Engineer: The site on this Streptomyces MmcQ/YjbR family DNA-binding protein mixes aromatic and aliphatic side chains with lysine, arginine and histidine, spread over strands and loops. How does a minibinder cover the greasy parts while accommodating the charges beside them?

The target sequence is: MDGQELQKIARDHTAALPGTDQEHRFDPDWELHKVGGKVFMLMTDMPGRPVVILKADPDDATALRKQYADITPGYHMNKGHWITMQGGDIIDAKLVKELVTDSYRLVAGALPKAKQPVDPHTHNPHA

The starting binder is: MKLSKEEVVELIEEVVEELAKEGVDVSDIDLEKYIKMYEKTDGDIVNFAFDVLDDFAKSDNPKLREVIKKDFDKYLSKFSEYEQ

Predicted structure:
Amino acid sequence: MDGQELQKIARDHTAALPGTDQEHRFDPDWELHKVGGKVFMLMTDMPGRPVVILKADPDDATALRKQYADITPGYHMNKGHWITMQGGDIIDAKLVKELVTDSYRLVAGALPKAKQPVDPHTHNPHA
Amino acid sequence: MKLSKEEVVELIEEVVEELAKEGVDVSDIDLEKYIKMYEKTDGDIVNFAFDVLDDFAKSDNPKLREVIKKDFDKYLSKFSEYEQ
Repeated sequence: MDGQELQKIARDHTAALPGTDQEHRFDPDWELHKVGGKVFMLMTDMPGRPVVILKADPDDATALRKQYADITPGYHMNKGHWITMQGGDIIDAKLVKELVTDSYRLVAGALPKAKQPVDPHTHNPHA
Repeated sequence: MKLSKEEVVELIEEVVEELAKEGVDVSDIDLEKYIKMYEKTDGDIVNFAFDVLDDFAKSDNPKLREVIKKDFDKYLSKFSEYEQ
């Protein structure tokens, strides 16, 4: 999977998640994705190489970096809380969608309850 | 967690010191402005970083605009050091 395809999958998957907003920060060109006003995904080009930057629990971030060569510490982000995904042969669409969802849930779950989006696909009141 | 006011001041002062080392005239930088910016982000250090750096990139000070555009990644990284 190349880096442009990686970013497209992450963007398209994020668009389906409840209560998300997208913002371009024009200089440099960073794409920020938010839930409840909090950033959970960033996208930019590391010199000619498109990346997706996601929040992760520190233990998960460590394990992912050990398992996947194309997952590195957060690019200019806190290295204990963020990971960077780049294109490569071992990153697939399923993993991208899982990690995007995990980042979204981590950030959304930390919001005050009144700000948390209601997910129509998980319209289950057992919370 | 949110940074304290003291932590926000410390962060902005570190950024301002680095700008001064690069030859930027920092005499017009108002710390109170950036404390208020942080409050508006509701403690999101990433939003805060981009808000501050965008403000610097739009400054009337051409040297400040130049340094921020040239070294954006360096200054973004300074904010990330304060994420809890």

Analyst: The structures here are computed, not measured, so every effect on binding is a prediction. At the start, the binder's third helix lays Phe50 against target Trp30, Leu32 and Leu42, and its fourth sets Leu76 among target Trp30, His76 and Met77. Acidic binder residues meet target Arg25, Lys38 and Lys55. Each variant is compared with the reference, the best design so far.

Engineer: After G43Q, does the binder hold the target more or less avidly?

Analyst: Less avidly, the prediction says. This binder loop position only grazes target Lys38 with either residue, and binder Ile68 even gains contact with target Phe26, so the contacts don't explain the loss. Perhaps the loop needs glycine's backbone freedom.

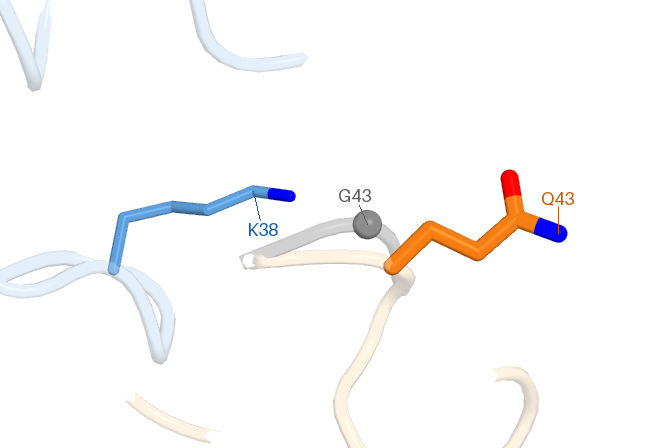
G43Q beside target Lys38, with the old side chain gray, the new one orange and target residues blue. Each close-up shows one of several predicted models, with close polar atoms joined by dashes; the text counts only contacts that most of the models share.

Engineer: What would you expect from D44N+F50K+F72N?

Analyst: Expect much weaker binding, with no reliable placement on the target. In the reference's loop, Asp44 hydrogen-bonds to the backbone of target Val39. Binder Phe50 covers the hydrophobic strand surface, and Phe72, in the fourth helix, touches target Pro28 and Trp30. Replacing both rings with polar groups plausibly dismantles the nonpolar core, though the mutations can't be judged separately.

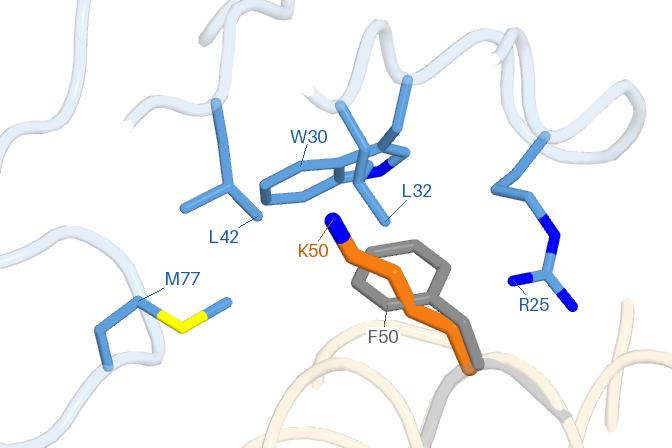
F50K, with the variant laid onto the earlier design's pose, near target Arg25, Trp30, Leu32, Leu42 and Met77.

Engineer: Does L76E favour binding or disfavour it?

Analyst: It strongly disfavours it in the model. Binder Leu76 nestles against target Trp30, His76 and Met77, whereas glutamate leaves Trp30 and only brushes the others. Binder Ser77 and Glu83 also lose hydrogen bonds to the target. A carboxylate is probably a poor substitute for hydrocarbon here.

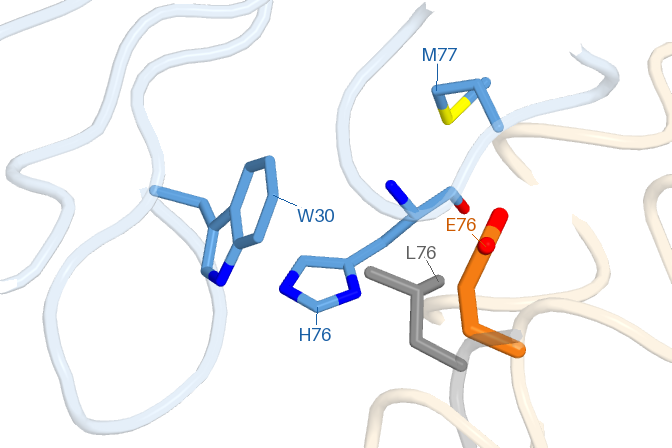
L76E among target Trp30, His76 and Met77.

Engineer: What is the expected affinity change for the L76S variant?

Analyst: A large predicted decrease. Serine keeps just a faint contact with target His76. It carries no charge, so the common problem seems to be the loss of leucine's nonpolar bulk.

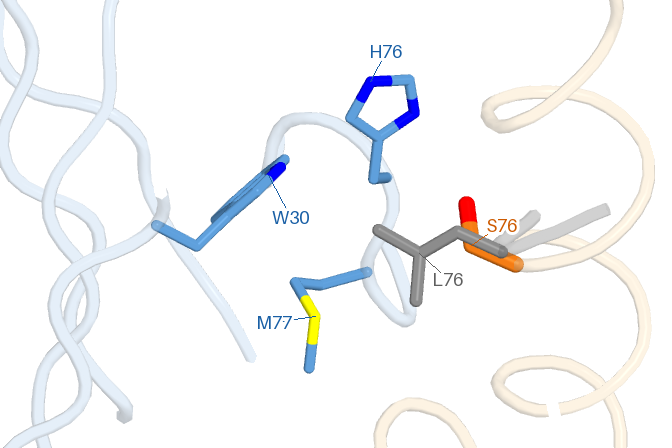
L76S beside target Trp30, His76 and Met77.

Engineer: Is the L76V variant going to bind the target worse?

Analyst: Yes, it is predicted to be worse, though less severely than with glutamate or serine. Valine is hydrophobic but shorter, missing target Trp30 and only skimming His76 and Met77. That suggests the position needs reach as well as greasiness.

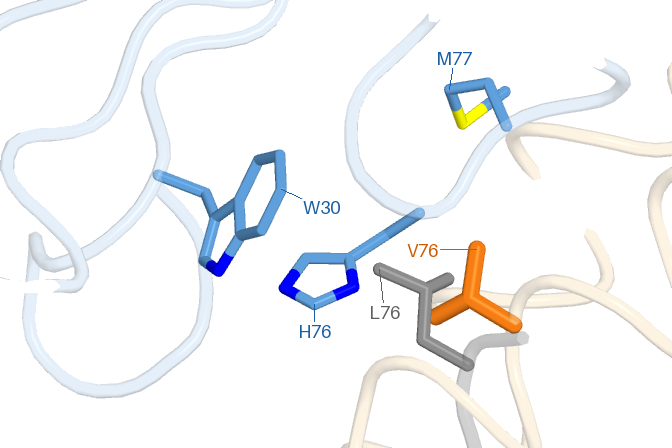
L76V with target Trp30, His76 and Met77.

Engineer: After E83Q, is binding more or less avid?

Analyst: Apparently neither; modelled binding looks unchanged. Glu83, in the binder's tail, forms a salt bridge with target Lys55 and a hydrogen bond with Trp82. Glutamine gives these up but touches target Met77 and hydrogen-bonds to the Asn78 backbone, while binder Gln84's backbone finds target Lys55. The tail seems able to trade one set of contacts for another.

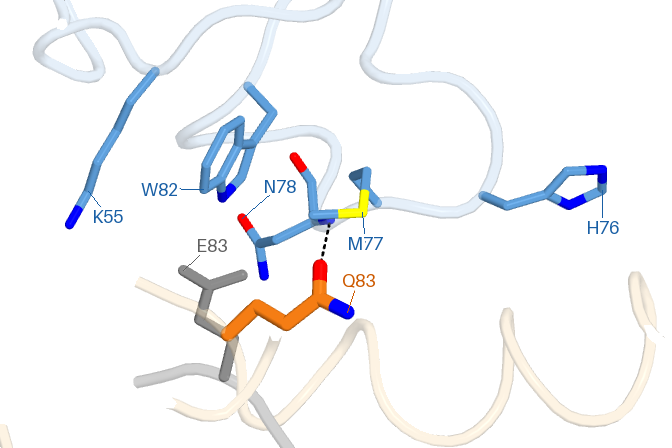
E83Q near target Lys55, His76, Met77, Asn78 and Trp82.

Engineer: What would you expect if D42E were applied?

Analyst: Expect roughly unchanged binding. Binder loop residue Asp42 pairs with target Lys38 and Lys115. The longer glutamate loses the Lys38 salt bridge but keeps the one to Lys115 and the backbone hydrogen bond to Lys38, which may be enough.

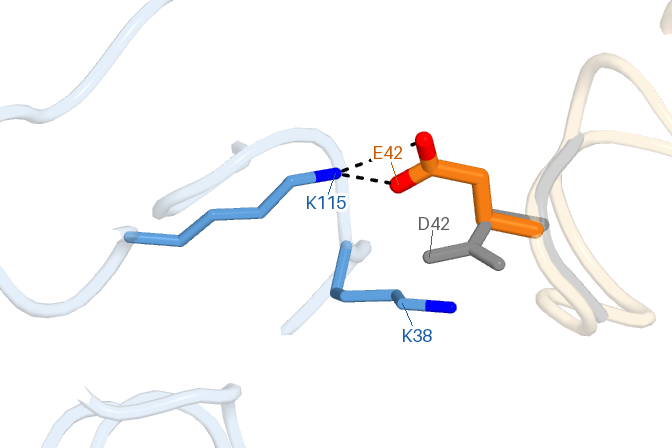
D42E with target Lys38 and Lys115.

Engineer: Does N47A favour binding or disfavour it?

Analyst: The prediction favours it, and this variant becomes the reference. Asn47, in the binder's third helix, hydrogen-bonds to target Lys34 and the Gly37 backbone, while alanine merely grazes target Lys34 and Val39. Lost bonds don't explain a gain. Possibly they scarcely repay the cost of stripping water from the amide, and alanine also suits a helix better.

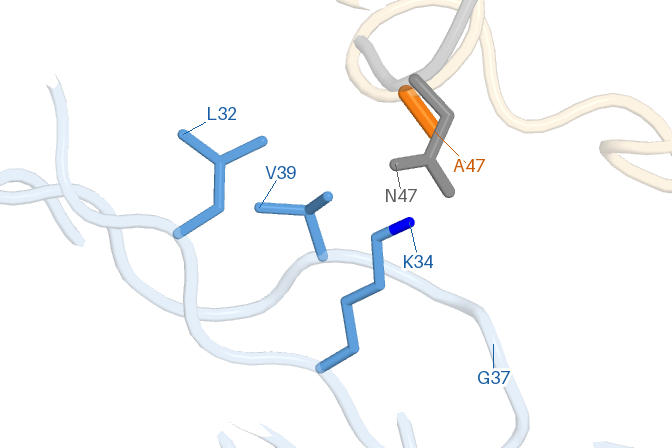
N47A near target Leu32, Lys34, Gly37 and Val39.

Engineer: What affinity change is expected for L76A on that new reference?

Analyst: A large decrease is predicted. Alanine still touches target His76 but reaches neither Trp30 nor Met77, and binder Phe50, Glu83 and Gln84 lose backbone hydrogen bonds to the target. A helix-friendly methyl group apparently cannot fill leucine's space.

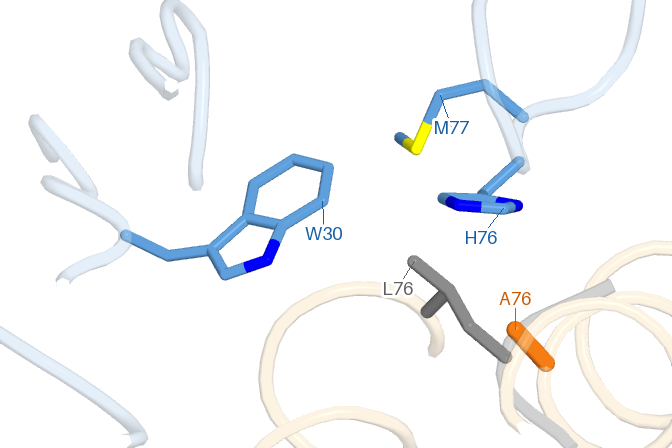
L76A facing target Trp30, His76 and Met77.

Engineer: Is the D42P+V46H+D51S variant going to bind worse?

Analyst: Yes, far worse in the model. Binder Pro42 gives up the links to target Lys38 and Lys115, touching Gly37 instead. In the binder's third helix, His46 keeps valine's contacts with target Val39, Met77 and Trp82 but loses Leu42, and Ser51 reduces the salt bridge with target Arg25 to a hydrogen bond. Lost charge pairing and a polar ring in a greasy spot could both contribute.

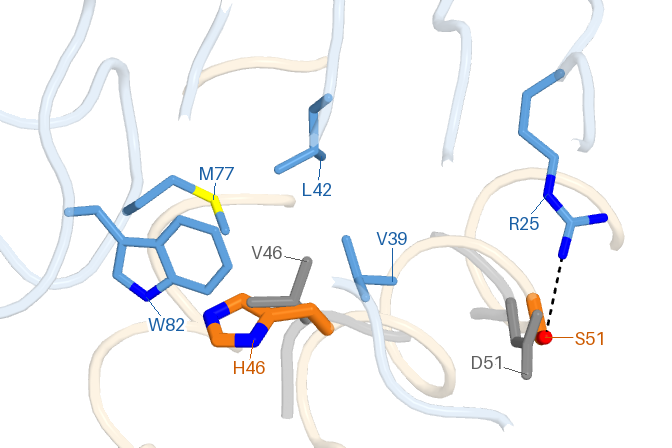
V46H and D51S with target Arg25, Val39, Leu42, Met77 and Trp82.

Engineer: After S77D, does the binder grip more or less avidly?

Analyst: More avidly, according to the prediction, so this is the new reference. Binder Ser77, in the fourth helix, already hydrogen-bonds to target His76. Aspartate keeps that bond and also rests against the histidine. A carboxylate is a strong hydrogen-bond acceptor, so it may be the better partner for an imidazole.

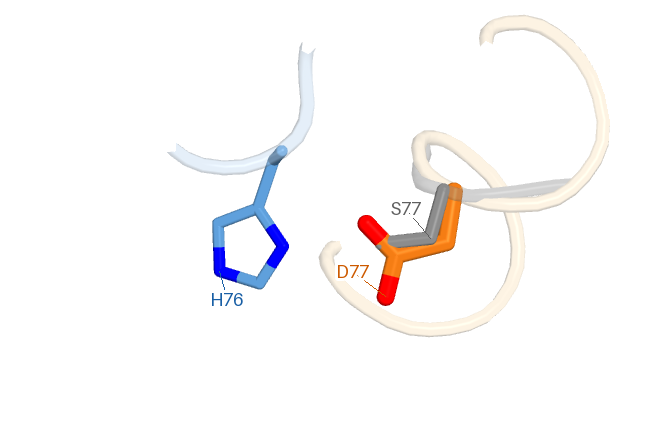
S77D next to target His76.

Engineer: What would you expect from M1P+V46P+D73L?

Analyst: Expect stronger binding; all three mutations pass into the reference. Binder position 1 has no persistent target contact either way. Binder Pro46 keeps target Val39, Met77 and Trp82 while losing Leu42, and proline is often tolerated near the start of a helix. In the binder's fourth helix, Leu73 trades aspartate's hydrogen bond with target His76 for contact across Met46, Tyr75 and His76, although binder Leu76 loses target Met77. The wider nonpolar coverage is a plausible reason, but no mutation is isolated.

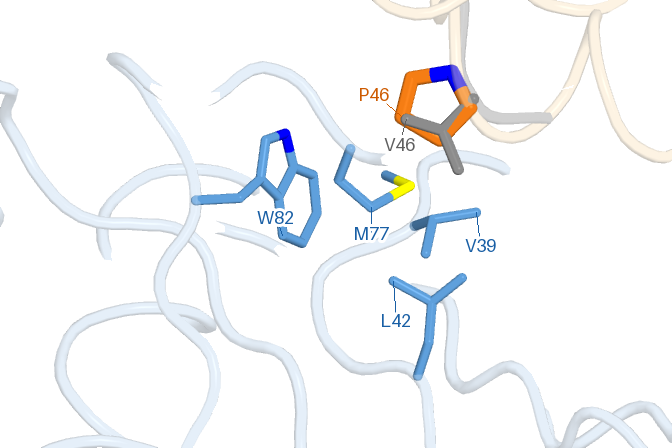
V46P against target Val39, Leu42, Met77 and Trp82.

Engineer: Does D42Y+P46F+F50Y favour binding or disfavour it?

Analyst: It heavily disfavours it, as modelled. Binder Tyr42 abandons target Lys38 and leans on Lys115. Binder Phe46 loses target Val39, and binder Tyr50 keeps most of phenylalanine's contacts but loses target Phe26. The larger side chains may fit poorly, or the lost Lys38 links may matter; this variant can't tell us which.

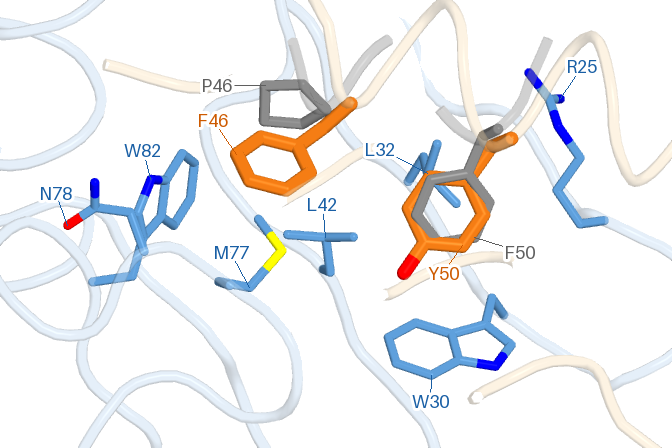
F50Y and P46F among target Arg25, Trp30, Leu32, Leu42, Met77, Asn78 and Trp82.

Engineer: What is the expected affinity change for D54F?

Analyst: None to speak of is predicted, so the reference stays. Asp54, in the binder's third helix, now lies against target Phe26. Phenylalanine spreads over target Arg25, Phe26 and Pro28, but binder Leu53 and Phe72 lose their contacts with Phe26. The new ring seems to replace existing coverage rather than add to it.

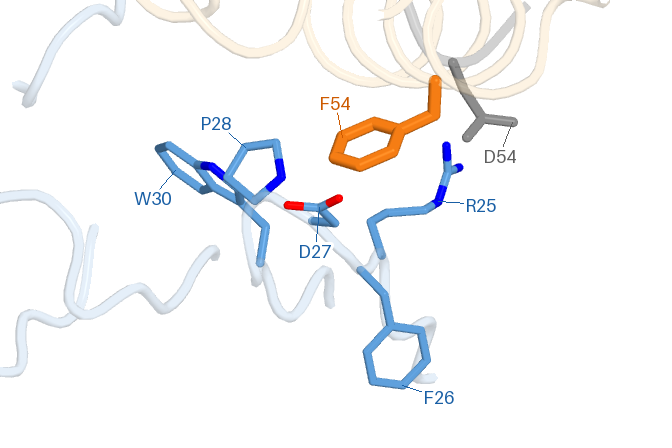
D54F near target Arg25, Phe26, Asp27, Pro28 and Trp30.

Engineer: Is the T41D+F50L+A57M variant going to bind worse?

Analyst: Yes, the prediction is much worse. Position 41, in the binder's second helix, is marginal with either residue. Binder Leu50 keeps target Trp30 and Leu32 but loses Arg25, Phe26 and Leu42. Further along the third helix, Met57 gives up alanine's contact with target Phe26, which binder Leu53 and Phe72 also lose. Uncovering that hydrophobic patch is a likely cause, though the blame can't be assigned to one mutation.

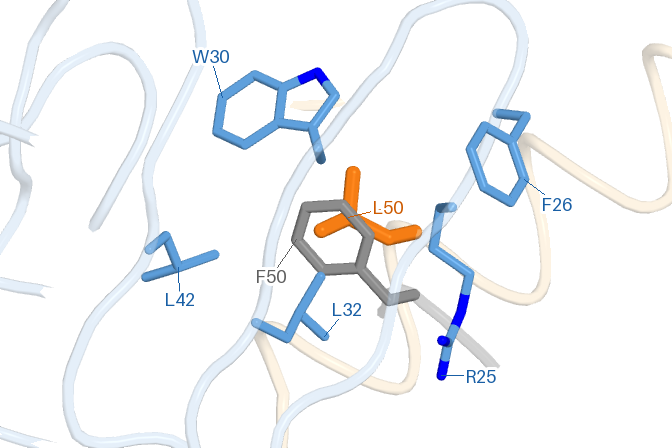
F50L with target Arg25, Phe26, Trp30, Leu32 and Leu42.

Engineer: After D54E, is binding more or less avid?

Analyst: Apparently neither; predicted binding is about the same. Glutamate adds a salt bridge with target Arg25 and a hydrogen bond to the Phe26 backbone, while binder Asp42 loses its salt bridge with target Lys38. The changes may offset each other, or this position may simply be tolerant.

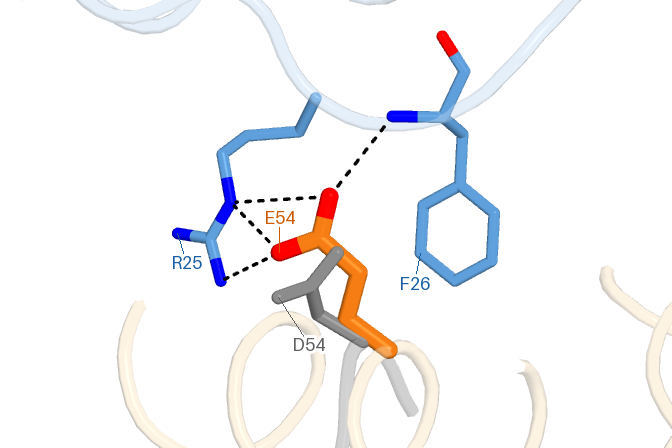
D54E beside target Arg25 and Phe26.

Engineer: Which design comes out best overall?

Analyst: The one carrying M1P+V46P+N47A+D73L+S77D. It is predicted to bind far better than the start, with a confidently modelled interface.

Its sequence is: PKLSKEEVVELIEEVVEELAKEGVDVSDIDLEKYIKMYEKTDGDIPAFAFDVLDDFAKSDNPKLREVIKKDFLKYLDKFSEYEQ

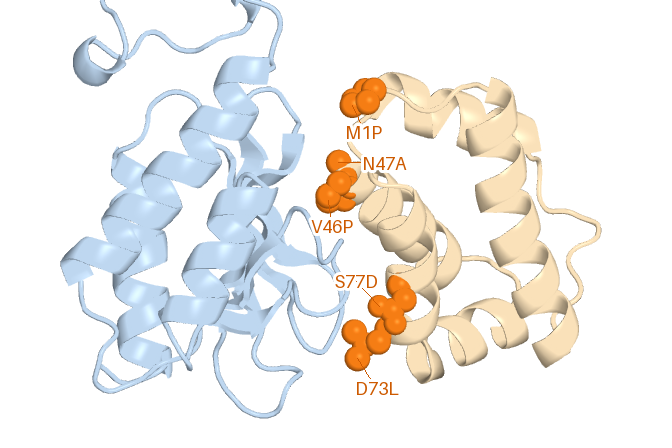
The final complex, with the target pale blue, the binder pale orange and side chains that differ from the start as orange spheres.

Engineer: So what does this target want from a binder?

Analyst: The predictions favour a well-fitted hydrophobic centre. The clearest case is leucine at binder position 76, against target Trp30 and His76: every shorter or charged replacement tried is predicted to do worse. Binder Phe50 and Phe72 cover the area around target Phe26 and Trp30, binder Pro46 meets target Val39, Met77 and Trp82, and binder Leu73 reaches target Met46 and Tyr75. The evidence for those comes only from combined mutations.

Around that centre, the predictions favour alanine at binder 47, glycine at 43 and aspartate at 77, facing target His76. The best design also keeps binder acids at 42, 51 and 83 opposite target Lys38, Arg25 and Lys55, though Glu42 and Gln83 are tolerated, as are phenylalanine and glutamate at 54. The predictions argue against shrinking the central side chains or making them polar, and against assuming that an extra hydrogen bond or salt bridge will raise the predicted affinity.